An arginine surrounded by the leucines, valines and isoleucines of one helix was the landmark of this site on CASP8 and FADD-like apoptosis regulator, from birds (Neognathae). All structures and binding outcomes here were computed rather than measured.

Target sequence: MTKCQVPAVLIHQIEEELDKEEDEMMVFLCRDLAPDLATAGLKELLVALNERDKLSLLGLSELLYRVKRYDLLRRILKTEKTTVEANLTRNPRLVPDYRVLMVEINENLEKEEVSSLVFLLRDFAPRMKMAKDKSFLRLVIELEKLNLVAPNQLDLIENCFRNIHRIDLIKKIEKYKQEGKILLHCLVLIVRVRCSLTKDKATSQSICMLQRIGLFKQVLYHSVFLFVFLFNFQLSYPPFVLSLCM

Starting 72-residue minibinder: SDEYPGETEEEKKDRRELKKSMYKFFPLVAEKQGVAIANYLKEQFEEMYKKKPVLELAKIAEPVVIRFIALN

Backbone model:
């Protein structure tokens, strides 16, 4: 099908059924899609994403899945948890793994632990203004604004979790980091091999520059992916590659 | 084997590094897209690894890795 606008009634019904915490999680999951709408409520955000052609029924089902409202998948979107899980393996995801990781961590933290994190962070962000009842997700947003936390910059949060003895959360972060390192290493290596052997100096210079300034570790990996994708690499490959498109 | 006739020492190193990287990649495919897909890709890679120079292996692997990143 071509682009299918999400009916406004579905957005209304979903927003009406979500509690405050679920609202906050969904807004957080969408943060990278509309950074300019950082202060918008959920309904306003979803309408804006829909108008910008960034929201689909698949995307909306993904959001409900991530906040674990499987009942709303069935009642409002007329689909099943298992159908959404299958679609997530076959279609581009709306929500980056980084945002999913943070929501998972938020679900596993108690209010007292969040208060401890705020205290531990006072040396790194002394002017950070947070109400004591704010969630971990709001803390993450403030740290992102201060450039202390990013998808490729999680050491500060890991250190805080070590000090409150949440090694289980450190393991979640380390798994996420290791997966990103594997993918980035694979892609950079592949491009380097191709460019070295084909003598494509422009592509080689771009990759070498990123490696030298440390961006290789810091994940401009979406940008490296787009660079490689845009300039060299579509649909010229053997049929077995196309089987991944299922 | 780990060698393809006529490759330079740099190409032999690249071949070994590519193999290591792909073997770390396939478990991620199994986790996100299923064991059947991961095993298929791994078997195809292993067969081509024996028969193709490293440049051709890189050309074939690149869209597979890019597609996986785009899907996840």
């Amino acid at each position: 099908m071509t682009k299918c606008q999400v009916p406004a009634v579905l957005i209304h019904q979903i927003e009406e059924e979500l509690d405050k915490e679920e609202d906050e999680m969904m807004v957080f999951l969408c943060r990278d899609l509309a950074p300019d709408l950082a202060t918008a409520g959920l309904k306003e955000l979803l309408v804006a994403l829909n108008e910008r052609d960034k929201l689909s029924l698949l995307g909306l089902s993904e959001l409900l899945y991530r906040v674990k409202r499987y009942d709303l998948l069935r009642r409002i979107l007329k689909t099943e948890k298992t159908t959404v899980e299958a679609n997530l393996t076959r279609n581009p995801r709306l929500v980056p793994d980084y945002r999913v990781l943070m929501v998972e961590i938020n679900e596993n933290l108690e209010k007292e632990e969040v208060s401890s994190l705020v205290f531990l962070l006072r040396d790194f962000a002394p002017r950070m203004k947070m109400a004591k009842d704010k969630s971990f997700l709001r803390l993450v947003i403030e740290l992102e604004k201060l450039n202390l936390v990013a998808p490729n910059q999680l050491d500060l949060i890991e250190n805080c979790f070590r000090n409150i003895h949440r090694i289980d959360l450190i393991k979640k972060i380390e798994k996420y980091k290791q997966e990103g390192k594997i993918l980035l290493h694979c892609l950079v290596l592949i491009v380097r091999v191709r460019c070295s052997l084909t003598k494509d100096k422009a592509t080689s210079q771009s990759i070498c520059m990123l490696q030298r300034i440390g961006l290789f570790k810091q994940v401009l990996y979406h940008s490296v992916f787009l660079f490689v994708f845009l300039f060299n690499f579509q649909l010229s490959y053997p049929p077995f590659v196309l089987s991944l498109c299922m | 084997s780990d060698e393809y006739p006529g490759e330079t020492e740099e190409e032999k190193k690249d071949r070994r590094e590519l193999k290591k990287s792909m073997y770390k990649f396939f478990p991620l495919v199994a986790e996100k897209q299923g064991v059947a897909i991961a095993n298929y890709l791994k078997e195809q890679f292993e067969e081509m690894y024996k028969k193709k120079p490293v440049l051709e292996l890189a050309k074939i692997a690149e869209p597979v890795v890019i597609r996986f990143i785009a899907l996840n």

Each design was made from, and compared with, the best binder so far, called the reference.

The first design changed binder glutamate 62 to glutamine, in helix 3. It was predicted to bind worse. Neither it nor the starting binder could be placed reliably on the target, so no contacts explained why.

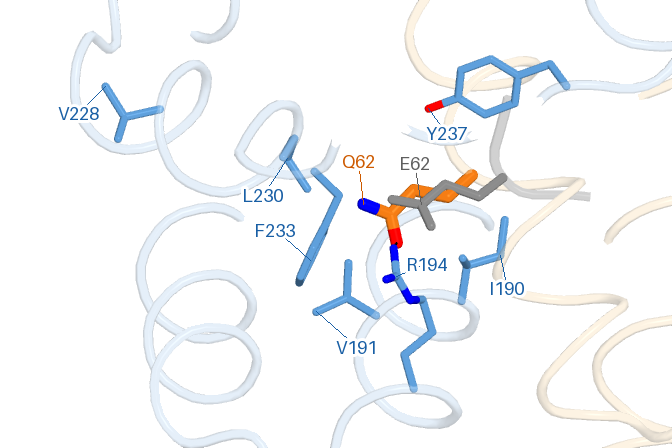
Glutamate 62 to glutamine, with the old side chain gray, the new one orange, and target residues including Ile190 and Arg194 blue. These views use one predicted model apiece and draw its polar contacts as dashes; the text counts only contacts that most of the models share.

Changing lysine 24 to arginine in helix 1 and alanine 61 to glutamine in helix 3 was predicted to diminish binding. The placement stayed uncertain, and neither substitution could be singled out.

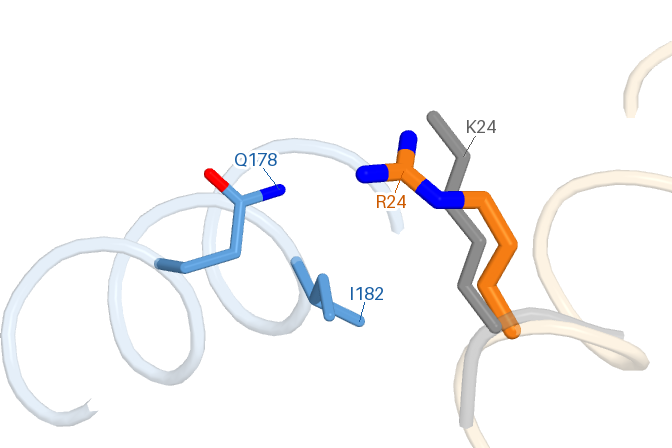
Lysine 24 to arginine, with target Gln178 and Ile182.

Valine 64 to isoleucine and isoleucine 66 to threonine came next, both in helix 3. Predicted binding hardly moved, no clear binding mode emerged, and the pair was dropped.

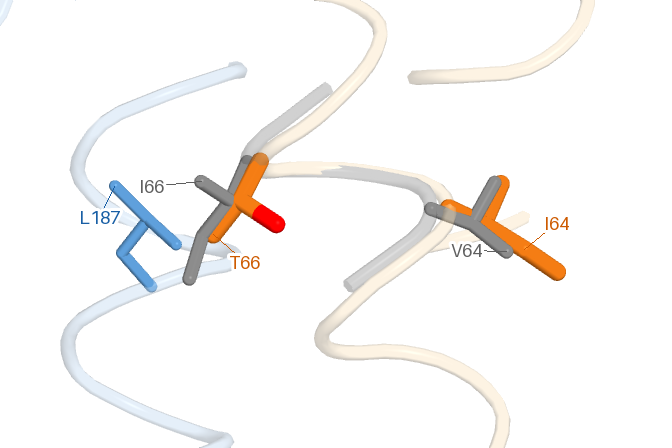
Valine 64 to isoleucine and isoleucine 66 to threonine near target Leu187, with the old binder overlaid on the new pose.

Changing lysine 24 to proline gave a design predicted to bind worse. Proline tends to disrupt helices, but without a dependable pose that explanation remained a guess.

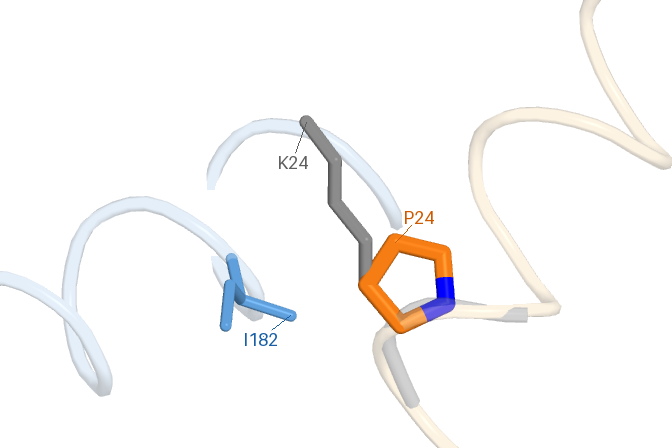
Lysine 24 to proline, with target Ile182.

Helix 3 then received alanine 58 to glutamine and valine 65 to phenylalanine. Together they were predicted to diminish binding, again with no trustworthy interface to interpret.

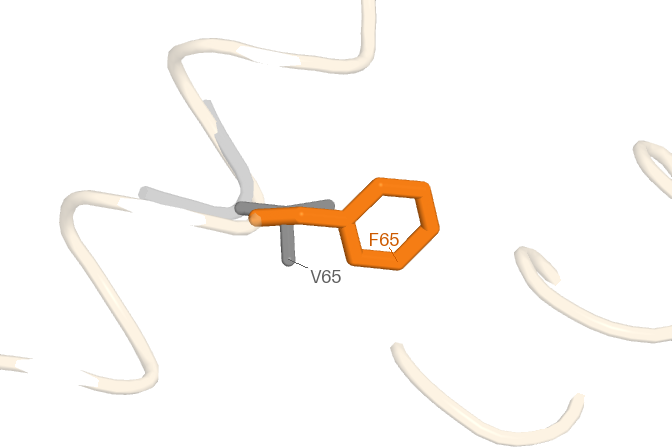
Valine 65 to phenylalanine, with the old binder overlaid on the new pose.

With arginine 67 to isoleucine, also in helix 3, a charged side chain became hydrophobic. This design was predicted to bind worse, and its position on the target remained unresolved.

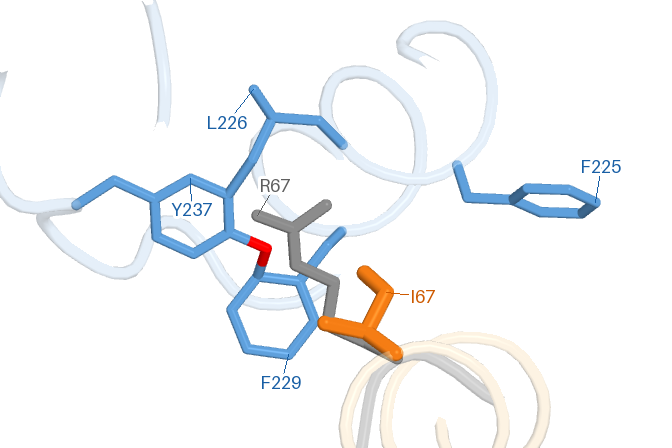
Arginine 67 to isoleucine near target Phe225, Leu226, Phe229 and Tyr237, with the old binder overlaid on the new pose.

In helix 1, aspartate 14 to tyrosine replaced a short acid with an aromatic ring. The substitution was predicted to boost binding and entered the reference. The binder now had a credible pose, with Tyr14 lying against target Leu189, Arg192, Val193 and Ser196 and hydrogen-bonding to the serine. The ring probably covered this partly nonpolar surface better than aspartate could.

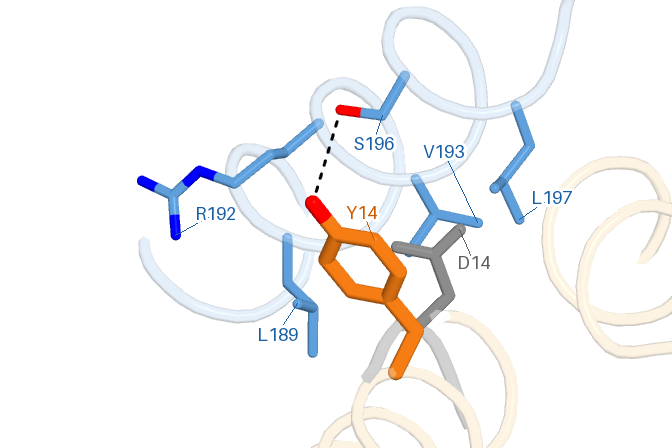
Aspartate 14 to tyrosine, with target Leu189, Arg192, Val193 and Ser196.

Leucine 55 to glutamine altered a helix 3 residue that rested against target Arg194 and Leu197. The design was predicted to bind far worse and lost its defined pose. A polar amide was presumably a poor partner for the target's leucine and the hydrocarbon stem of its arginine.

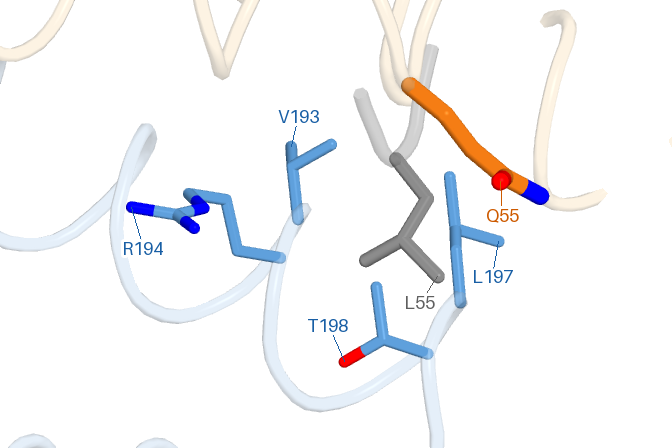
Leucine 55 to glutamine, with target Arg194 and Leu197.

Leucine 55 to valine was paired with asparagine 72 to threonine, at the binder's tip, which grazed target Arg93, Pro96, Asp97 and Tyr221. The pair was predicted to diminish binding sharply, and the placement again became unreliable. Valine may have been too short to replace leucine, although the threonine could also have been responsible.

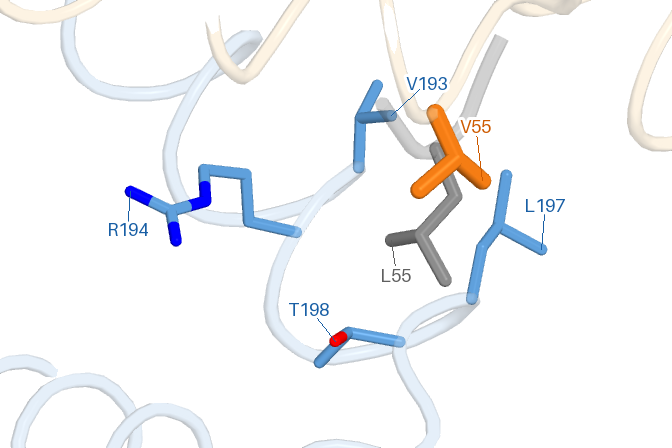
Leucine 55 to valine, with target Arg194 and Leu197.

The next design combined alanine 61 to leucine with glutamate 62 to glutamine. The alanine had brushed target Ile190, while the glutamate leaned on Ile190 and formed a salt bridge with target Arg194. Predicted to bind better, this design became the reference.

Binder Leu61 still only brushed Ile190, and Gln62 kept its packing but hydrogen-bonded to Arg194. The pose shifted, bringing binder Ala58 against Arg194 and binder Leu71 against target Asn91, while binder Lys32 lost a backbone hydrogen bond to target Arg93. Since Gln62 alone had hurt the starting binder, the gain may have depended on Leu61 or on the pose available with Tyr14.

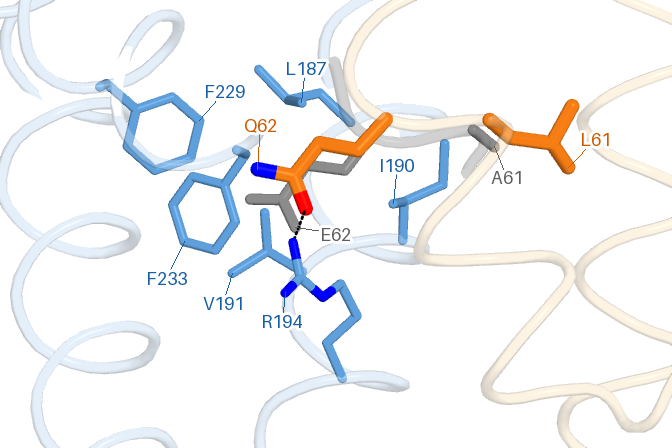
Alanine 61 to leucine and glutamate 62 to glutamine, with target Ile190 and Arg194.

Valine 64 to methionine, at a position with no lasting target contact, left predicted binding about the same and was not kept. Methionine found no steady partner either, which likely explained the indifference, although binder Arg67 gained contact with target Leu242.

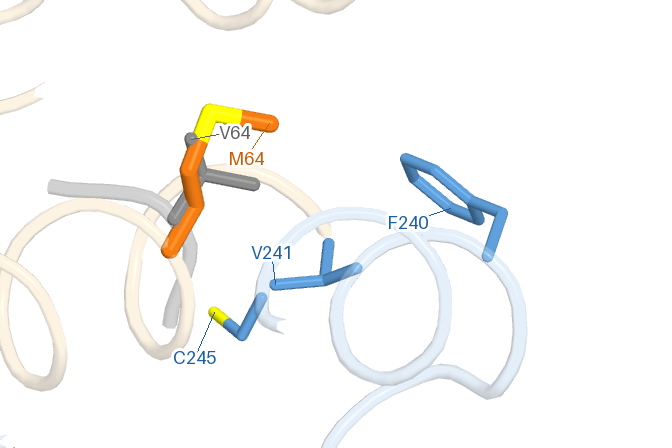
Valine 64 to methionine, with target Phe240, Val241 and Cys245.

Arginine 67 to methionine replaced a side chain that sat against target Cys245. It was predicted to diminish binding greatly. Methionine met target Leu244 instead, and binder Leu71 lost target Asn91. Isoleucine had also fared poorly here, suggesting that arginine's charge or reach mattered, though the contacts did not show how.

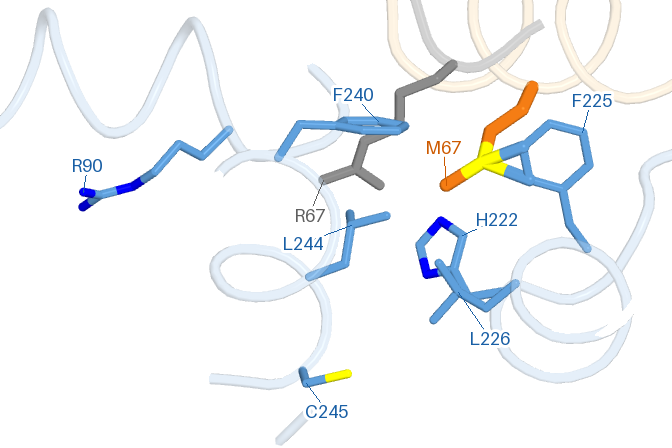
Arginine 67 to methionine, with target residues including Leu244 and Cys245.

Alanine 70 to leucine enlarged a helix 3 residue that skimmed target Pro92 and Arg93. Binding was predicted to hold steady, so alanine stayed. Leucine reached target Leu226 and Leu230, but that hydrophobic contact apparently brought no net benefit.

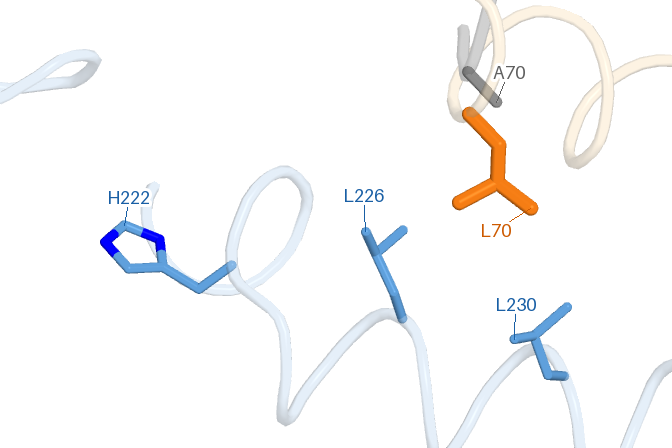
Alanine 70 to leucine, with target His222, Leu226 and Leu230.

Asparagine 72 to tryptophan changed the terminal residue, then in only light contact with target Arg93 and Asp97. The design was predicted to bind far better and became the reference. Trp72 nestled among target Pro151, Asn152, Tyr176, Glu179, Gly180 and Leu183, hydrogen-bonded with Tyr176, and paired its backbone with those of target Asp97 and Tyr98.

As the pose shifted, binder Val65 and Ile69 gained target Leu187, binder Leu71 moved from target Asn91 and Pro92 to Arg93, and binder Leu28 left target Ile182. The large indole probably anchored the tail in a pocket that asparagine could not fill.

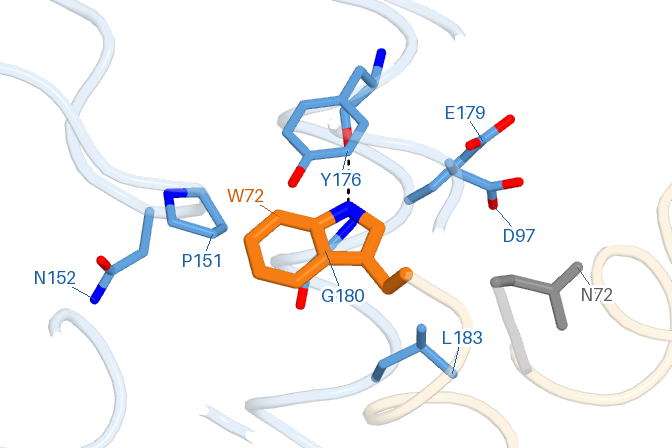
Asparagine 72 to tryptophan near target Pro151, Tyr176 and Leu183, with the old binder overlaid on the new pose.

Leucine 61 to methionine revisited the position at the edge of target Ile190. Predicted binding was essentially unchanged, and leucine remained. Methionine made the same glancing contact, so the two seemed interchangeable there.

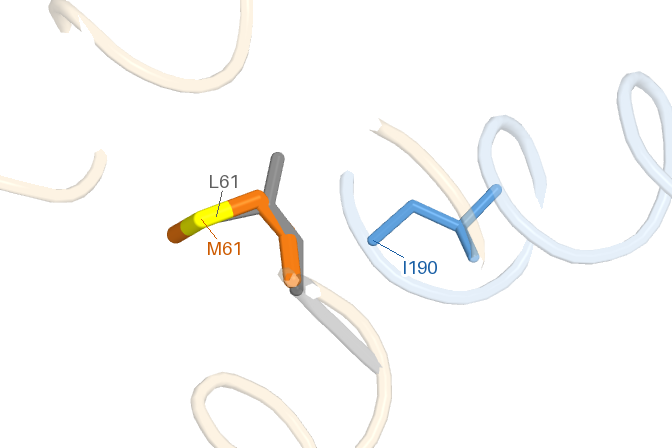
Leucine 61 to methionine, with target Ile190.

Glutamate 17 to asparagine altered a helix 1 residue lying against target Leu189. This binder was predicted to bind much worse. Asparagine kept that contact, but the distant tail lost its backbone pairing with target Asp97 and Tyr98 and its packing against target Arg93, which now lay near the like charge of binder Lys32. Glutamate's length or charge may have steadied the whole pose, but the local contacts offered no explanation.

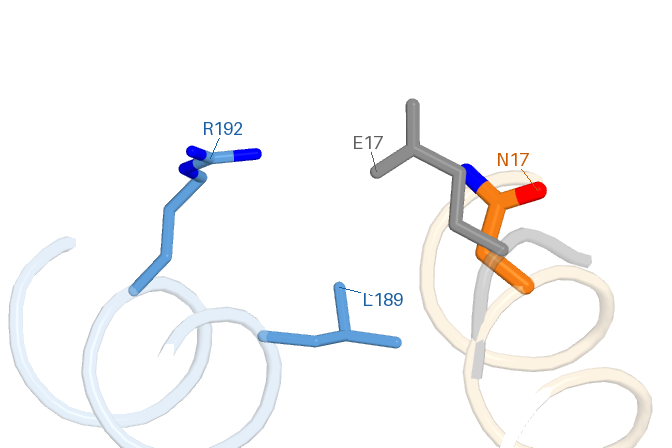
Glutamate 17 to asparagine, with target Leu189 and Arg192.

Lysine 59 to isoleucine, at a helix 3 contact with target Arg194, was combined with tryptophan 72 to asparagine, in the pocket beside target Tyr176. The combination was predicted to diminish binding severely. Ile59 kept Arg194 and added target Tyr237, but Asn72 left the pocket for target Arg93. In the altered pose, binder Val65 and Ile69 lost target Leu187, and binder Lys32 lost its salt bridge to target Asp97. Given tryptophan's earlier effect alone, its removal was the likelier cause.

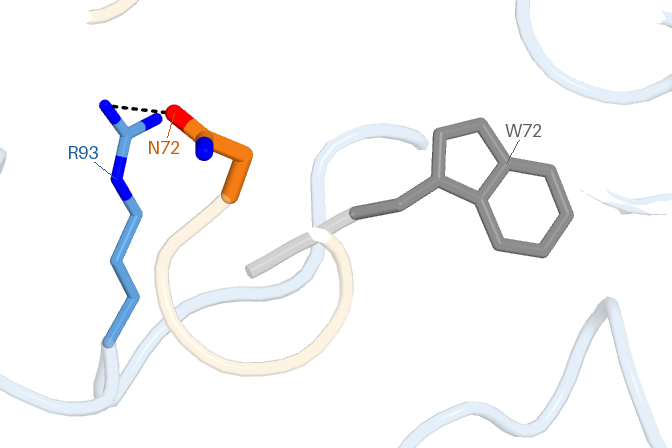
Tryptophan 72 to asparagine near target Arg93, with the old binder overlaid on the new pose.

Tyrosine 14 to phenylalanine removed the hydroxyl from a ring that touched target Arg192, Val193, Ser196 and Leu197. The design was predicted to bind about equally well, and tyrosine was retained. Phenylalanine preserved the packing without the hydrogen bond to Ser196, implying that the ring supplied most of the benefit.

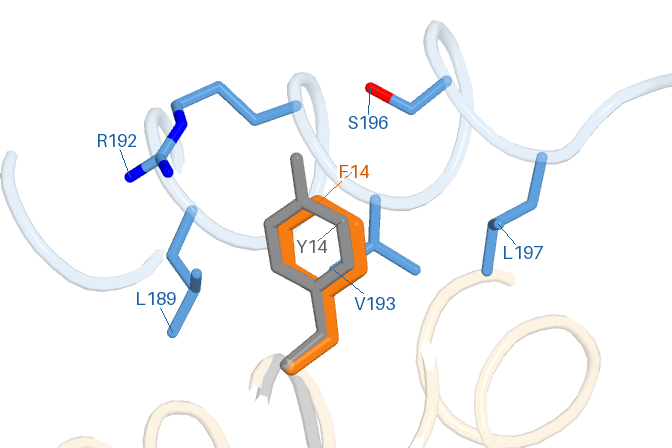
Tyrosine 14 to phenylalanine, with target Arg192, Val193, Ser196 and Leu197.

The best design overall, predicted to bind far better than the start, carried aspartate 14 to tyrosine, alanine 61 to leucine, glutamate 62 to glutamine and asparagine 72 to tryptophan.

Final sequence: SDEYPGETEEEKKYRRELKKSMYKFFPLVAEKQGVAIANYLKEQFEEMYKKKPVLELAKILQPVVIRFIALW

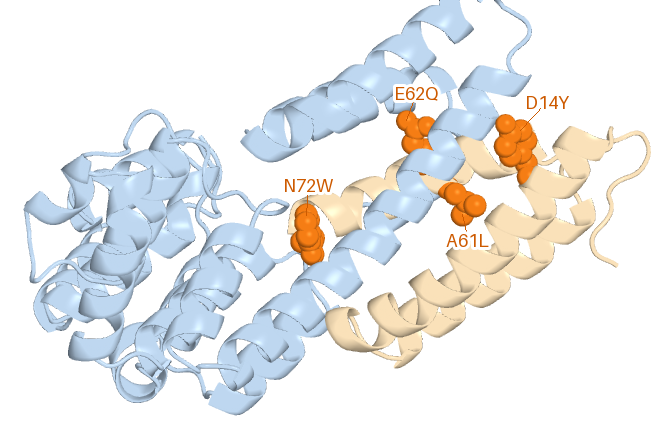
The final complex, with the target pale blue, the binder pale orange and the substituted side chains as orange spheres.

The predictions favored a binder with two aromatic anchors: tyrosine or phenylalanine at position 14, against target Arg192, Val193 and Leu197, and tryptophan at 72, beside target Pro151 and Tyr176. Between them, the binder's nonpolar Leu55, Ala58, Val65, Ile66 and Ile69 followed the target helix from Leu197 back to Leu183. Leucine or methionine at 61 was favored together with Gln62, which hydrogen-bonded to target Arg194.

The predictions also favored keeping binder Glu17, Leu55 and Arg67, and argued against asparagine at 17, glutamine at 55, hydrophobic replacements at 67 and, in the starting binder, proline at 24. Extra hydrophobic bulk at 64 or 70 brought no predicted gain.